# Nanobody mutations against a DUF5339 protein

The target is a DUF5339 domain-containing protein from Morganellaceae.

Target sequence: MKRLLLAFCLTPVLAMAENAPLNISELANDYCEITGQTLSEAYSTNKTNSELTQATIAKLKSENVDLKQLETLESDLRQNLATAIDAIRSNKSNFANEADFQKSLNDSISACKLQTELLLNKS

Starting nanobody, numbered sequentially along the chain: EVQLVESGGGLVQPGGSLRLSCAASGRILLFSTMGWYRQAPGKGRELVAGIQGGGGITGYADSVKGRFTISRDNAKNTLYLQMNSLRPEDTAVYYCAFSRQAVDFNDADAFDYWGQGTLVTVSS

Backbone model:
């Protein structure tokens, strides 16, 4: 009985952990960091809106970020990225320098992670 | 859906200050855009200030630049407008606006959700 209980606890727990759903915190972190890096590059590089957007979608796919779990259509994300990139480039003068921009962007990334986790935990 | 509740309006003398708050409840989406608009009697609704979530980009109407500051408290899902050096021409109903998407906050038609407004009166 005790040895059977020990084997049962080790074996079934490991199997259930291997079948567990994706980590919601990791999903939120990856989505917000990857999209945030795109916005950083919008400020710091001359890559086209199309280049940045396509690279972002490819990176999200390679990191297994499931947009369906984020209730986001890829087409909507592409439009959001395009609009945000244009806004950053049209408003670079709002920031004294890149460090000033990056501080504001980091605050937005943190908000993205918090809000995304809250939304996913409520579903 | 997102629900927006403005507060902080009132009567203030010229040169005074007010802080408007907009509490957002419900689902907050990534890349959201928020803004403050105002409508004076007999005039159309105009942008006062906007903030875009994707990069934290803020913008202001020329008439308020240097006097008003938009900010957001992410932990409280609350948008603020700090209004300093108030003038009689700032008298208006102030509206909070929200879009689930990264939109141009200068485009009032791009916002999906609007609050009911809070009245600011600047009078001696």
């Amino acid at each position: 009985m005790k040895r059977l209980l020990l084997a049962f606890c080790l074996t079934p727990v490991l199997a259930m952990a291997e079948n567990a759903p994706l980590n919601i915190s990791e999903l939120a972190n990856d989505y917000c960091e990857i999209t945030g890096q795109t916005l950083s590059e919008a400020y710091s590089t001359n890559k086209t809106n199309s280049e940045l957007t396509q690279a972002t979608i490819a990176k999200l796919k390679s990191e297994n970020v499931d947009l369906k779990q984020l209730e986001t259509l890829e087409s909507d994300l592409r439009q959001n990225l395009a609009t945000a990139i244009d806004a950053i480039r049209s408003n670079k003068s709002n920031f004294a320098n890149e460090a000033d921009f990056q501080k504001s962007l980091n605050d937005s990334i943190s908000a993205c992670k918090l809000q995304t986790e809250l939304l996913l935990n409520k579903s | 859906e997102v629900q927006l509740v403005e507060s902080g309006g009132g009567l203030v003398q010229p040169g005074g200050s007010l802080r408007l708050s907009c509490a957002a409840s419900g689902r907050i989406l990534l890349f959201s855009t928020m803004g403050w608009y105002r409508q004076a009697p007999g005039k159309g609704r105009e942008l006062v200030a906007g903030i875009q979530g994707g990069g934290g980009i803020t913008g202001y109407a020329d008439s308020v630049k240097g006097r008003f500051t938009i900010s957001r408290d992410n932990a409280k899902n609350t948008l603020y407008l700090q209004m300093n050096s108030l003038r009689p021409e700032d008298t208006a109903v102030y509206y909070c606006a929200f879009s689930r998407q990264a939109v141009d906050f200068n485009d009032a038609d791009a916002f999906d959700y609007w609050g009911q407004g809070t009245l600011v009166t600047v009078s001696s």

All structures and binding outcomes here are computed rather than measured.

## Candidate 1

Problem: Which way does affinity move with D104->N in CDR3?

Solution: Downward, by prediction, so the parent stays. The binder's D104 has no steady target contact, yet the mutant cannot be placed with confidence. The contacts do not explain this.

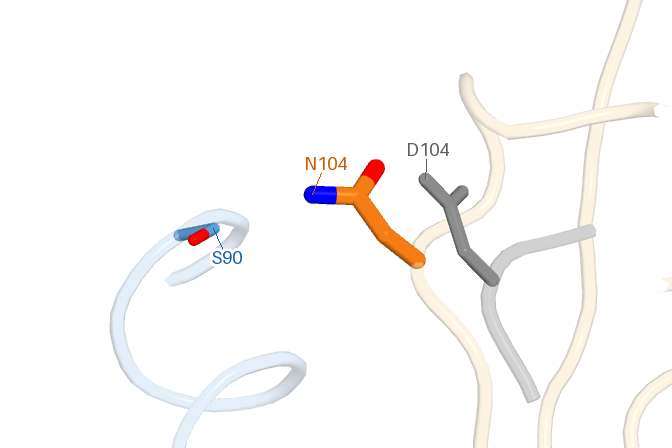
D104->N near the target's S90, with the old side chain gray, the new one orange and target residues blue. Throughout, dashed lines are the polar contacts of just the one model drawn; some don't hold up in repeat predictions, and the text doesn't count them.

## Candidate 2

Problem: Could F31->I in CDR1 weaken the interaction?

Solution: Yes, it likely does, and F31 stays. Its ring rests against the target's T35, L39, L77, N80, L81 and A84, while the mutant has no reliable pose. A smaller, branched side chain probably cannot fill this largely nonpolar pocket.

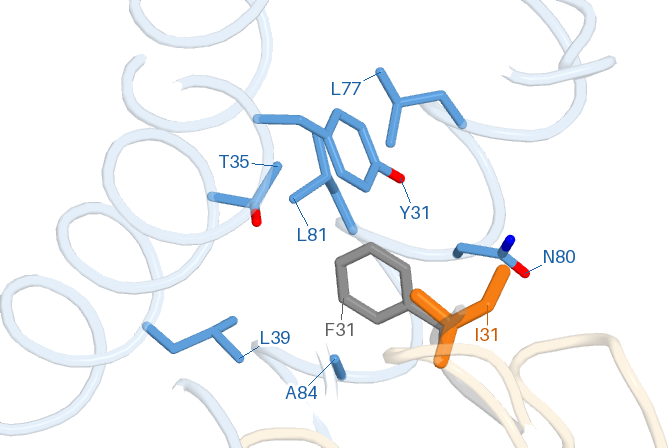
F31->I overlaid on the parent's pose, with target residues including L39, L77, L81 and A84.

## Candidate 3

Problem: True or false: L30->F in CDR1 costs some binding.

Solution: False; predicted binding improves, and this becomes the parent. Leucine meets the target's C112, while phenylalanine also reaches L39 and S108. That extra coverage seems to outweigh the contacts lost between binder F31 and target T35, and between binder Q101 and target N80.

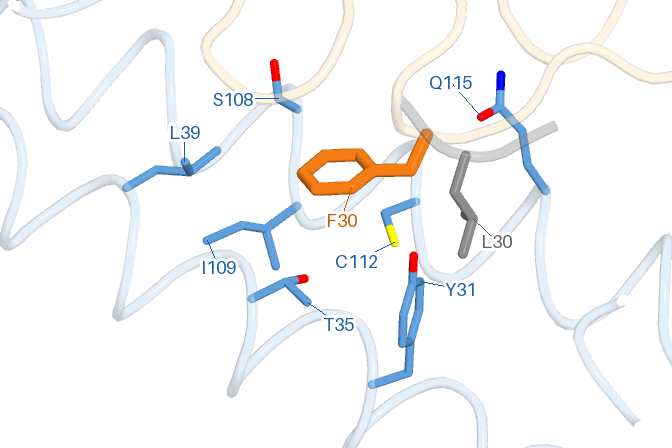
L30->F with target residues including L39, S108 and C112.

## Candidate 4

Problem: Say we put I28->K into CDR1. Gain, loss or no real change?

Solution: No real change is predicted, and the parent stays. Both side chains only graze the target's Q115, so the new charge apparently finds no partner and disrupts little.

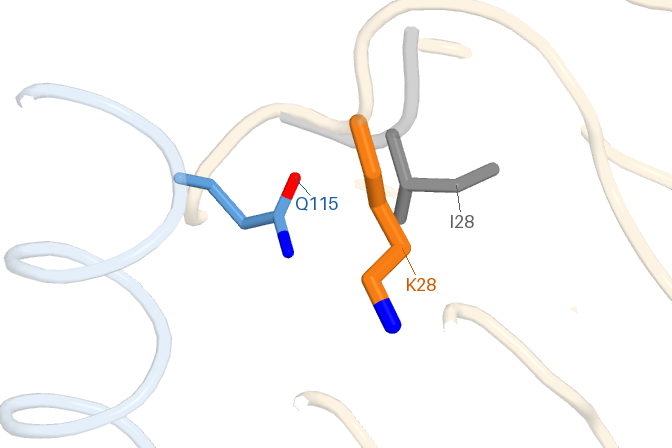
I28->K beside the target's Q115.

## Candidate 5

Problem: Where does I57->P in CDR2 take the affinity?

Solution: Sharply downward in the model, so I57 stays. It lies against the target's I88, N91 and F95, whereas the proline mutant's placement is uncertain. Proline has less reach and restricts the backbone, and either could spoil the fit.

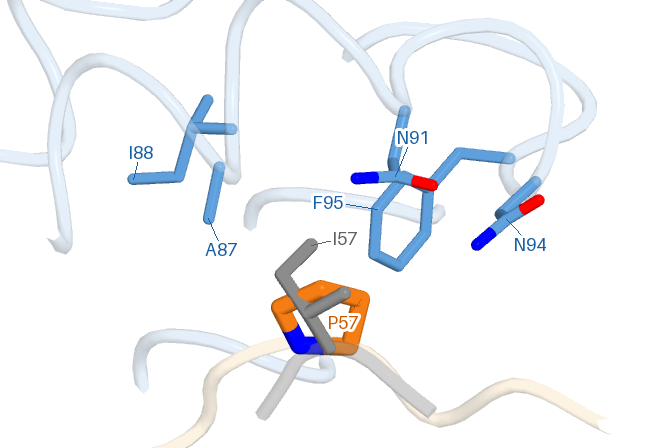
I57->P overlaid on the parent's pose, with target residues including I88, N91 and F95.

## Candidate 6

Problem: Might R27->S in CDR1 loosen the interaction?

Solution: Yes, weaker binding is expected, and R27 is kept. Arginine forms a salt bridge with the target's E71 and leans on L119, which serine hardly reaches. These interactions seem worth the cost of sitting near the target's positively charged K122.

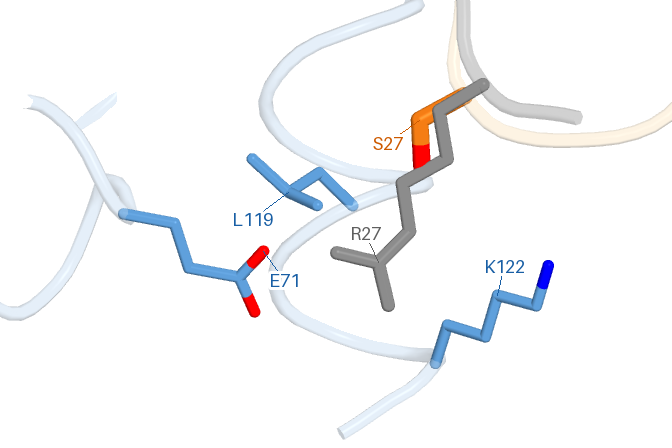
R27->S with the target's E71, L119 and K122.

## Candidate 7

Problem: True or false: I28->F in CDR1 together with Q101->M in CDR3 sacrifices binding.

Solution: False; the predicted gain is large, and both mutations carry forward. Binder F28, like isoleucine, only brushes the target's Q115. Binder Q101 touches the target's D76 and hydrogen-bonds to N80; methionine gives up that bond but lies along D76, Q79 and N80. Broader packing may help, but neither mutation is tested alone, so the credit cannot be assigned.

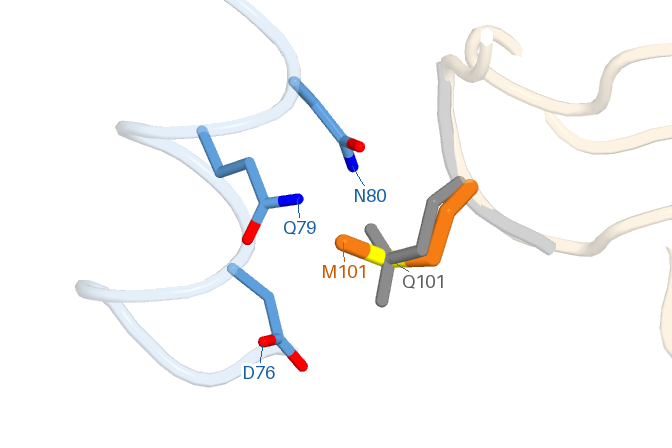
Q101->M with the target's D76, Q79 and N80.

## Candidate 8

Problem: Suppose CDR2 carries G55->V. Gain, loss or no real change?

Solution: A predicted gain, giving a new parent. Glycine only skims the target, while valine settles against its I88, F95, F101, S104 and L105, probably filling a vacant hydrophobic pocket. The backbone of binder G54 also gains a hydrogen bond to target S108.

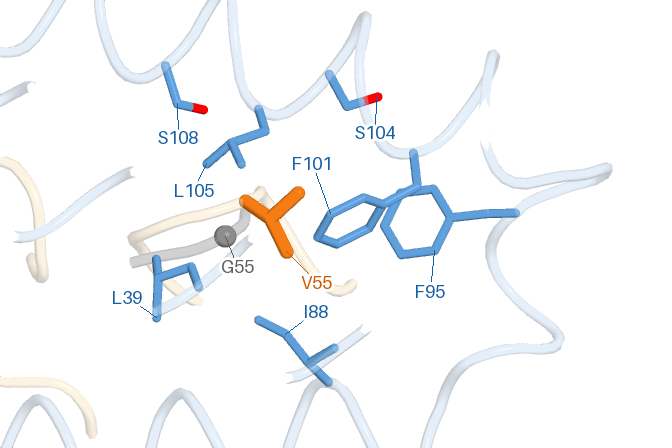
G55->V with target residues including I88, F95, F101 and L105.

## Candidate 9

Problem: In which direction does F30->L in CDR1 shift affinity?

Solution: Predicted affinity stays about level, and F30 remains. Leucine keeps the target's S108 and C112 but loses T35 and L39. Meanwhile, binder L29, Q52 and V55 pick up target Q115, A87 and L39, respectively. This compensation may explain why the ring matters less here than in candidate 3.

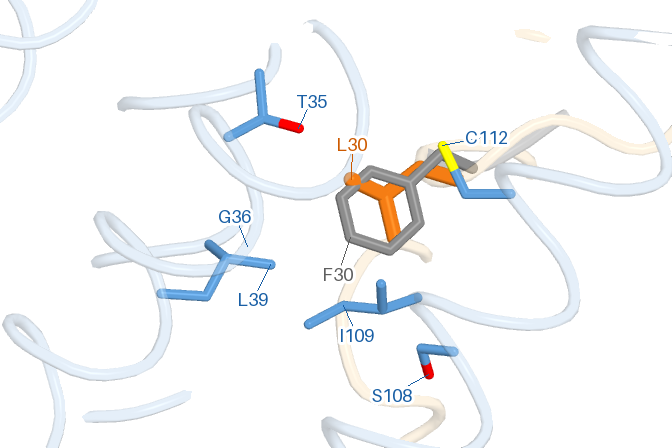
F30->L with target residues including T35, L39, S108 and C112.

## Candidate 10

Problem: Could F30->V weaken the interaction?

Solution: Yes, a large loss is predicted, so the parent stands. Of phenylalanine's contacts with the target's T35, L39, S108 and C112, valine retains only C112. It is probably too short for a site where leucine can suffice.

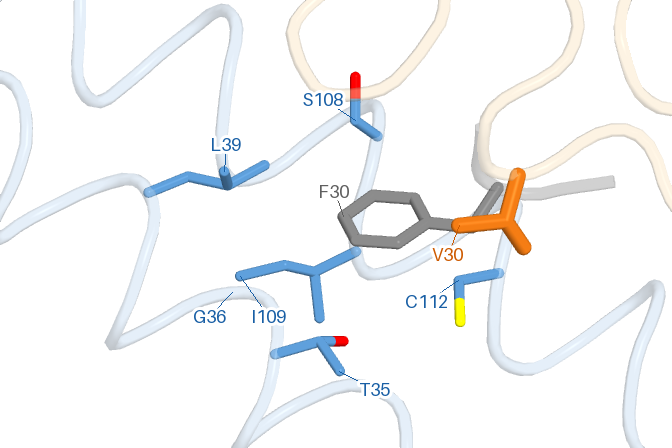
F30->V with target residues including T35, L39, S108 and C112.

## Candidate 11

Problem: True or false: G54->D in CDR2 gives up some binding.

Solution: True, according to the model, and G54 stays. The backbone hydrogen bond to the target's S108 survives, and aspartate adds contact with L39. Pressing a charge against that nonpolar side chain is probably costly.

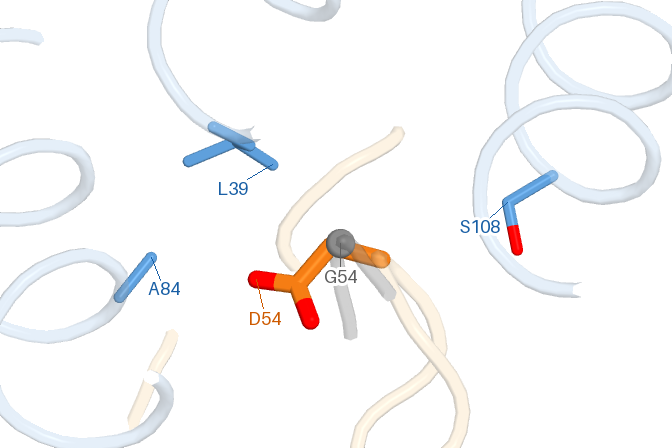
G54->D with the target's L39, A84 and S108.

## Candidate 12

Problem: Say we introduce G54->R. Gain, loss or no real change?

Solution: A large predicted loss, so the parent is unchanged. Arginine keeps the backbone bond to the target's S108 and packs against S108 and A111, but the pose shifts. Binder V55 and T58 gain hydrogen bonds to target S108 and N94, respectively, yet V55 leaves target I88, and framework N74 loses target A111 and Q115. With both charges faring poorly, position 54 may need glycine's small size or flexibility.

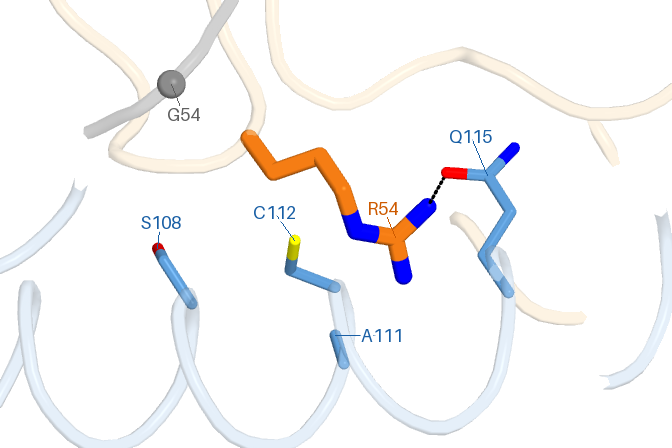
G54->R with the parent overlaid on the new pose, showing the target's S108, A111, C112 and Q115.

## Candidate 13

Problem: Which way does affinity go with I57->N in CDR2?

Solution: Downward, by prediction, and I57 is retained. Isoleucine covers the target's A87, I88, N91 and F95; asparagine keeps only F95 and adds a backbone hydrogen bond to S104. Binder V55 also bonds to target S104, and binder F30 reaches target I109, but these additions apparently cannot replace the lost nonpolar packing.

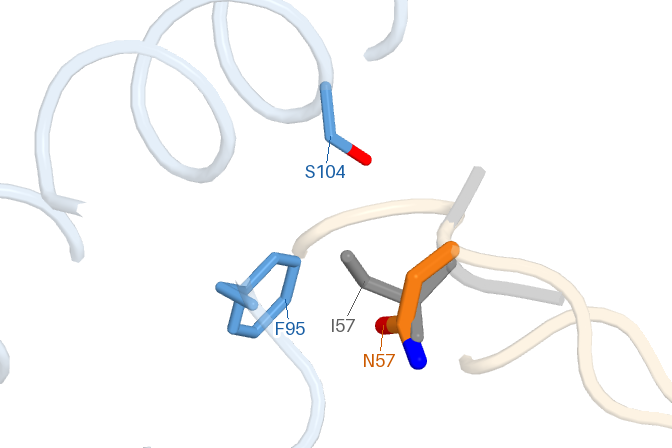
I57->N with the parent overlaid on the new pose, showing the target's F95 and S104.

## Candidate 14

Problem: Could I57->V together with T58->V in CDR2 weaken the interaction?

Solution: Unlikely; predicted binding is similar, and the parent stays. Binder V57 loses the target's A87 but holds I88, N91 and F95. Binder position 58 goes from grazing target N94 to a backbone hydrogen bond with it, and binder R27 gains contact with target L119. Valine plausibly preserves the essential packing at 57, though the two mutations could offset each other.

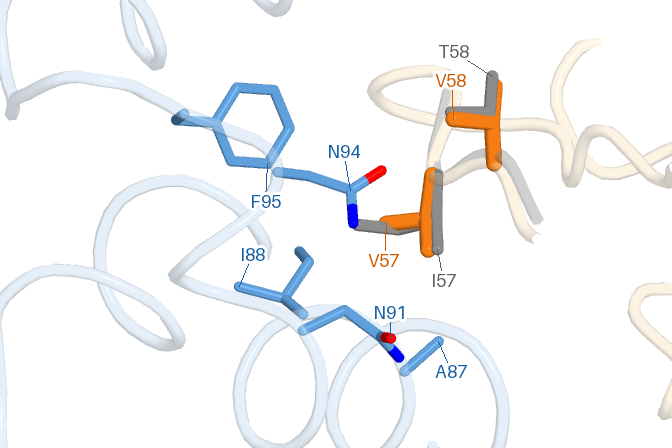
I57->V and T58->V with the target's A87, I88, N91, N94 and F95.

## Candidate 15

Problem: True or false: V55->W in CDR2 costs binding.

Solution: False; a gain is predicted, and the mutation is kept. Tryptophan retains the target's I88, F101 and L105 and trades F95 and S104 for L39 and A84, probably filling the hydrophobic pocket more completely. Binder F28 gains target A111 and C112, and binder R27 gains target L119. In exchange, binder G54 loses its bond to target S108, and framework N74 loses target A111 and Q115.

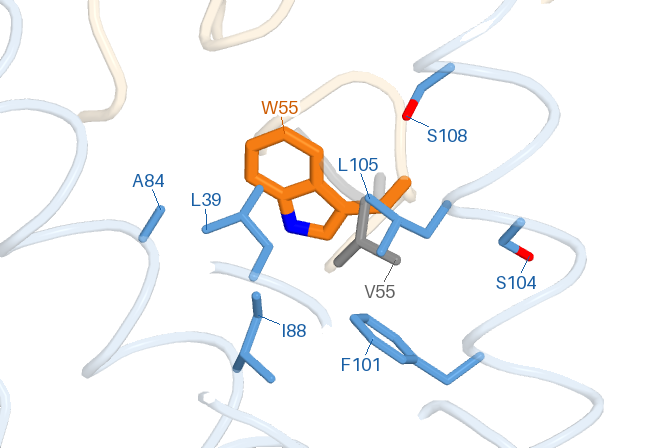
V55->W with target residues including L39, A84, I88, F101 and L105.

## What the target wants

The best design is candidate 15, carrying I28->F, L30->F, G55->W and Q101->M. Its interface is modelled with confidence, and its predicted binding is far better than the starting nanobody's.

Final sequence: EVQLVESGGGLVQPGGSLRLSCAASGRFLFFSTMGWYRQAPGKGRELVAGIQGGWGITGYADSVKGRFTISRDNAKNTLYLQMNSLRPEDTAVYYCAFSRMAVDFNDADAFDYWGQGTLVTVSS

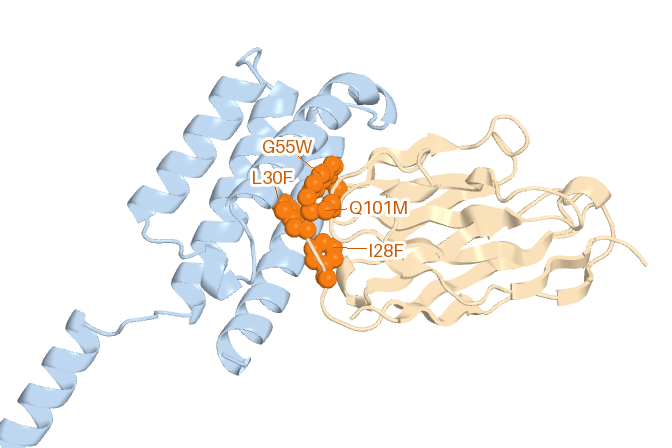
The whole final complex, with the target pale blue, the binder pale orange and side chains that differ from the start as orange spheres.

The predictions favor large hydrophobic side chains against the target's helices. Binder F30 covers the target's L39 and the region from L105 to C112, with leucine sometimes sufficient. Binder F31 sits against target L77, L81 and A84, and binder W55 against target L39, I88, F101 and L105. Position 57 suits isoleucine, or possibly valine, facing target I88 and F95.

Around this core, the predictions favor binder R27 for its salt bridge to target E71, and F28 with M101, supported only as a pair. Hydrogen bonds from binder T58, N74 and A102 to target N94, D107 and N80, respectively, complete the modelled interface.

They disfavor valine at binder position 30, isoleucine at 31, serine at 27, proline or asparagine at 57, and aspartate or arginine in place of G54. The binder's D104 is also best kept, although its contacts do not show why.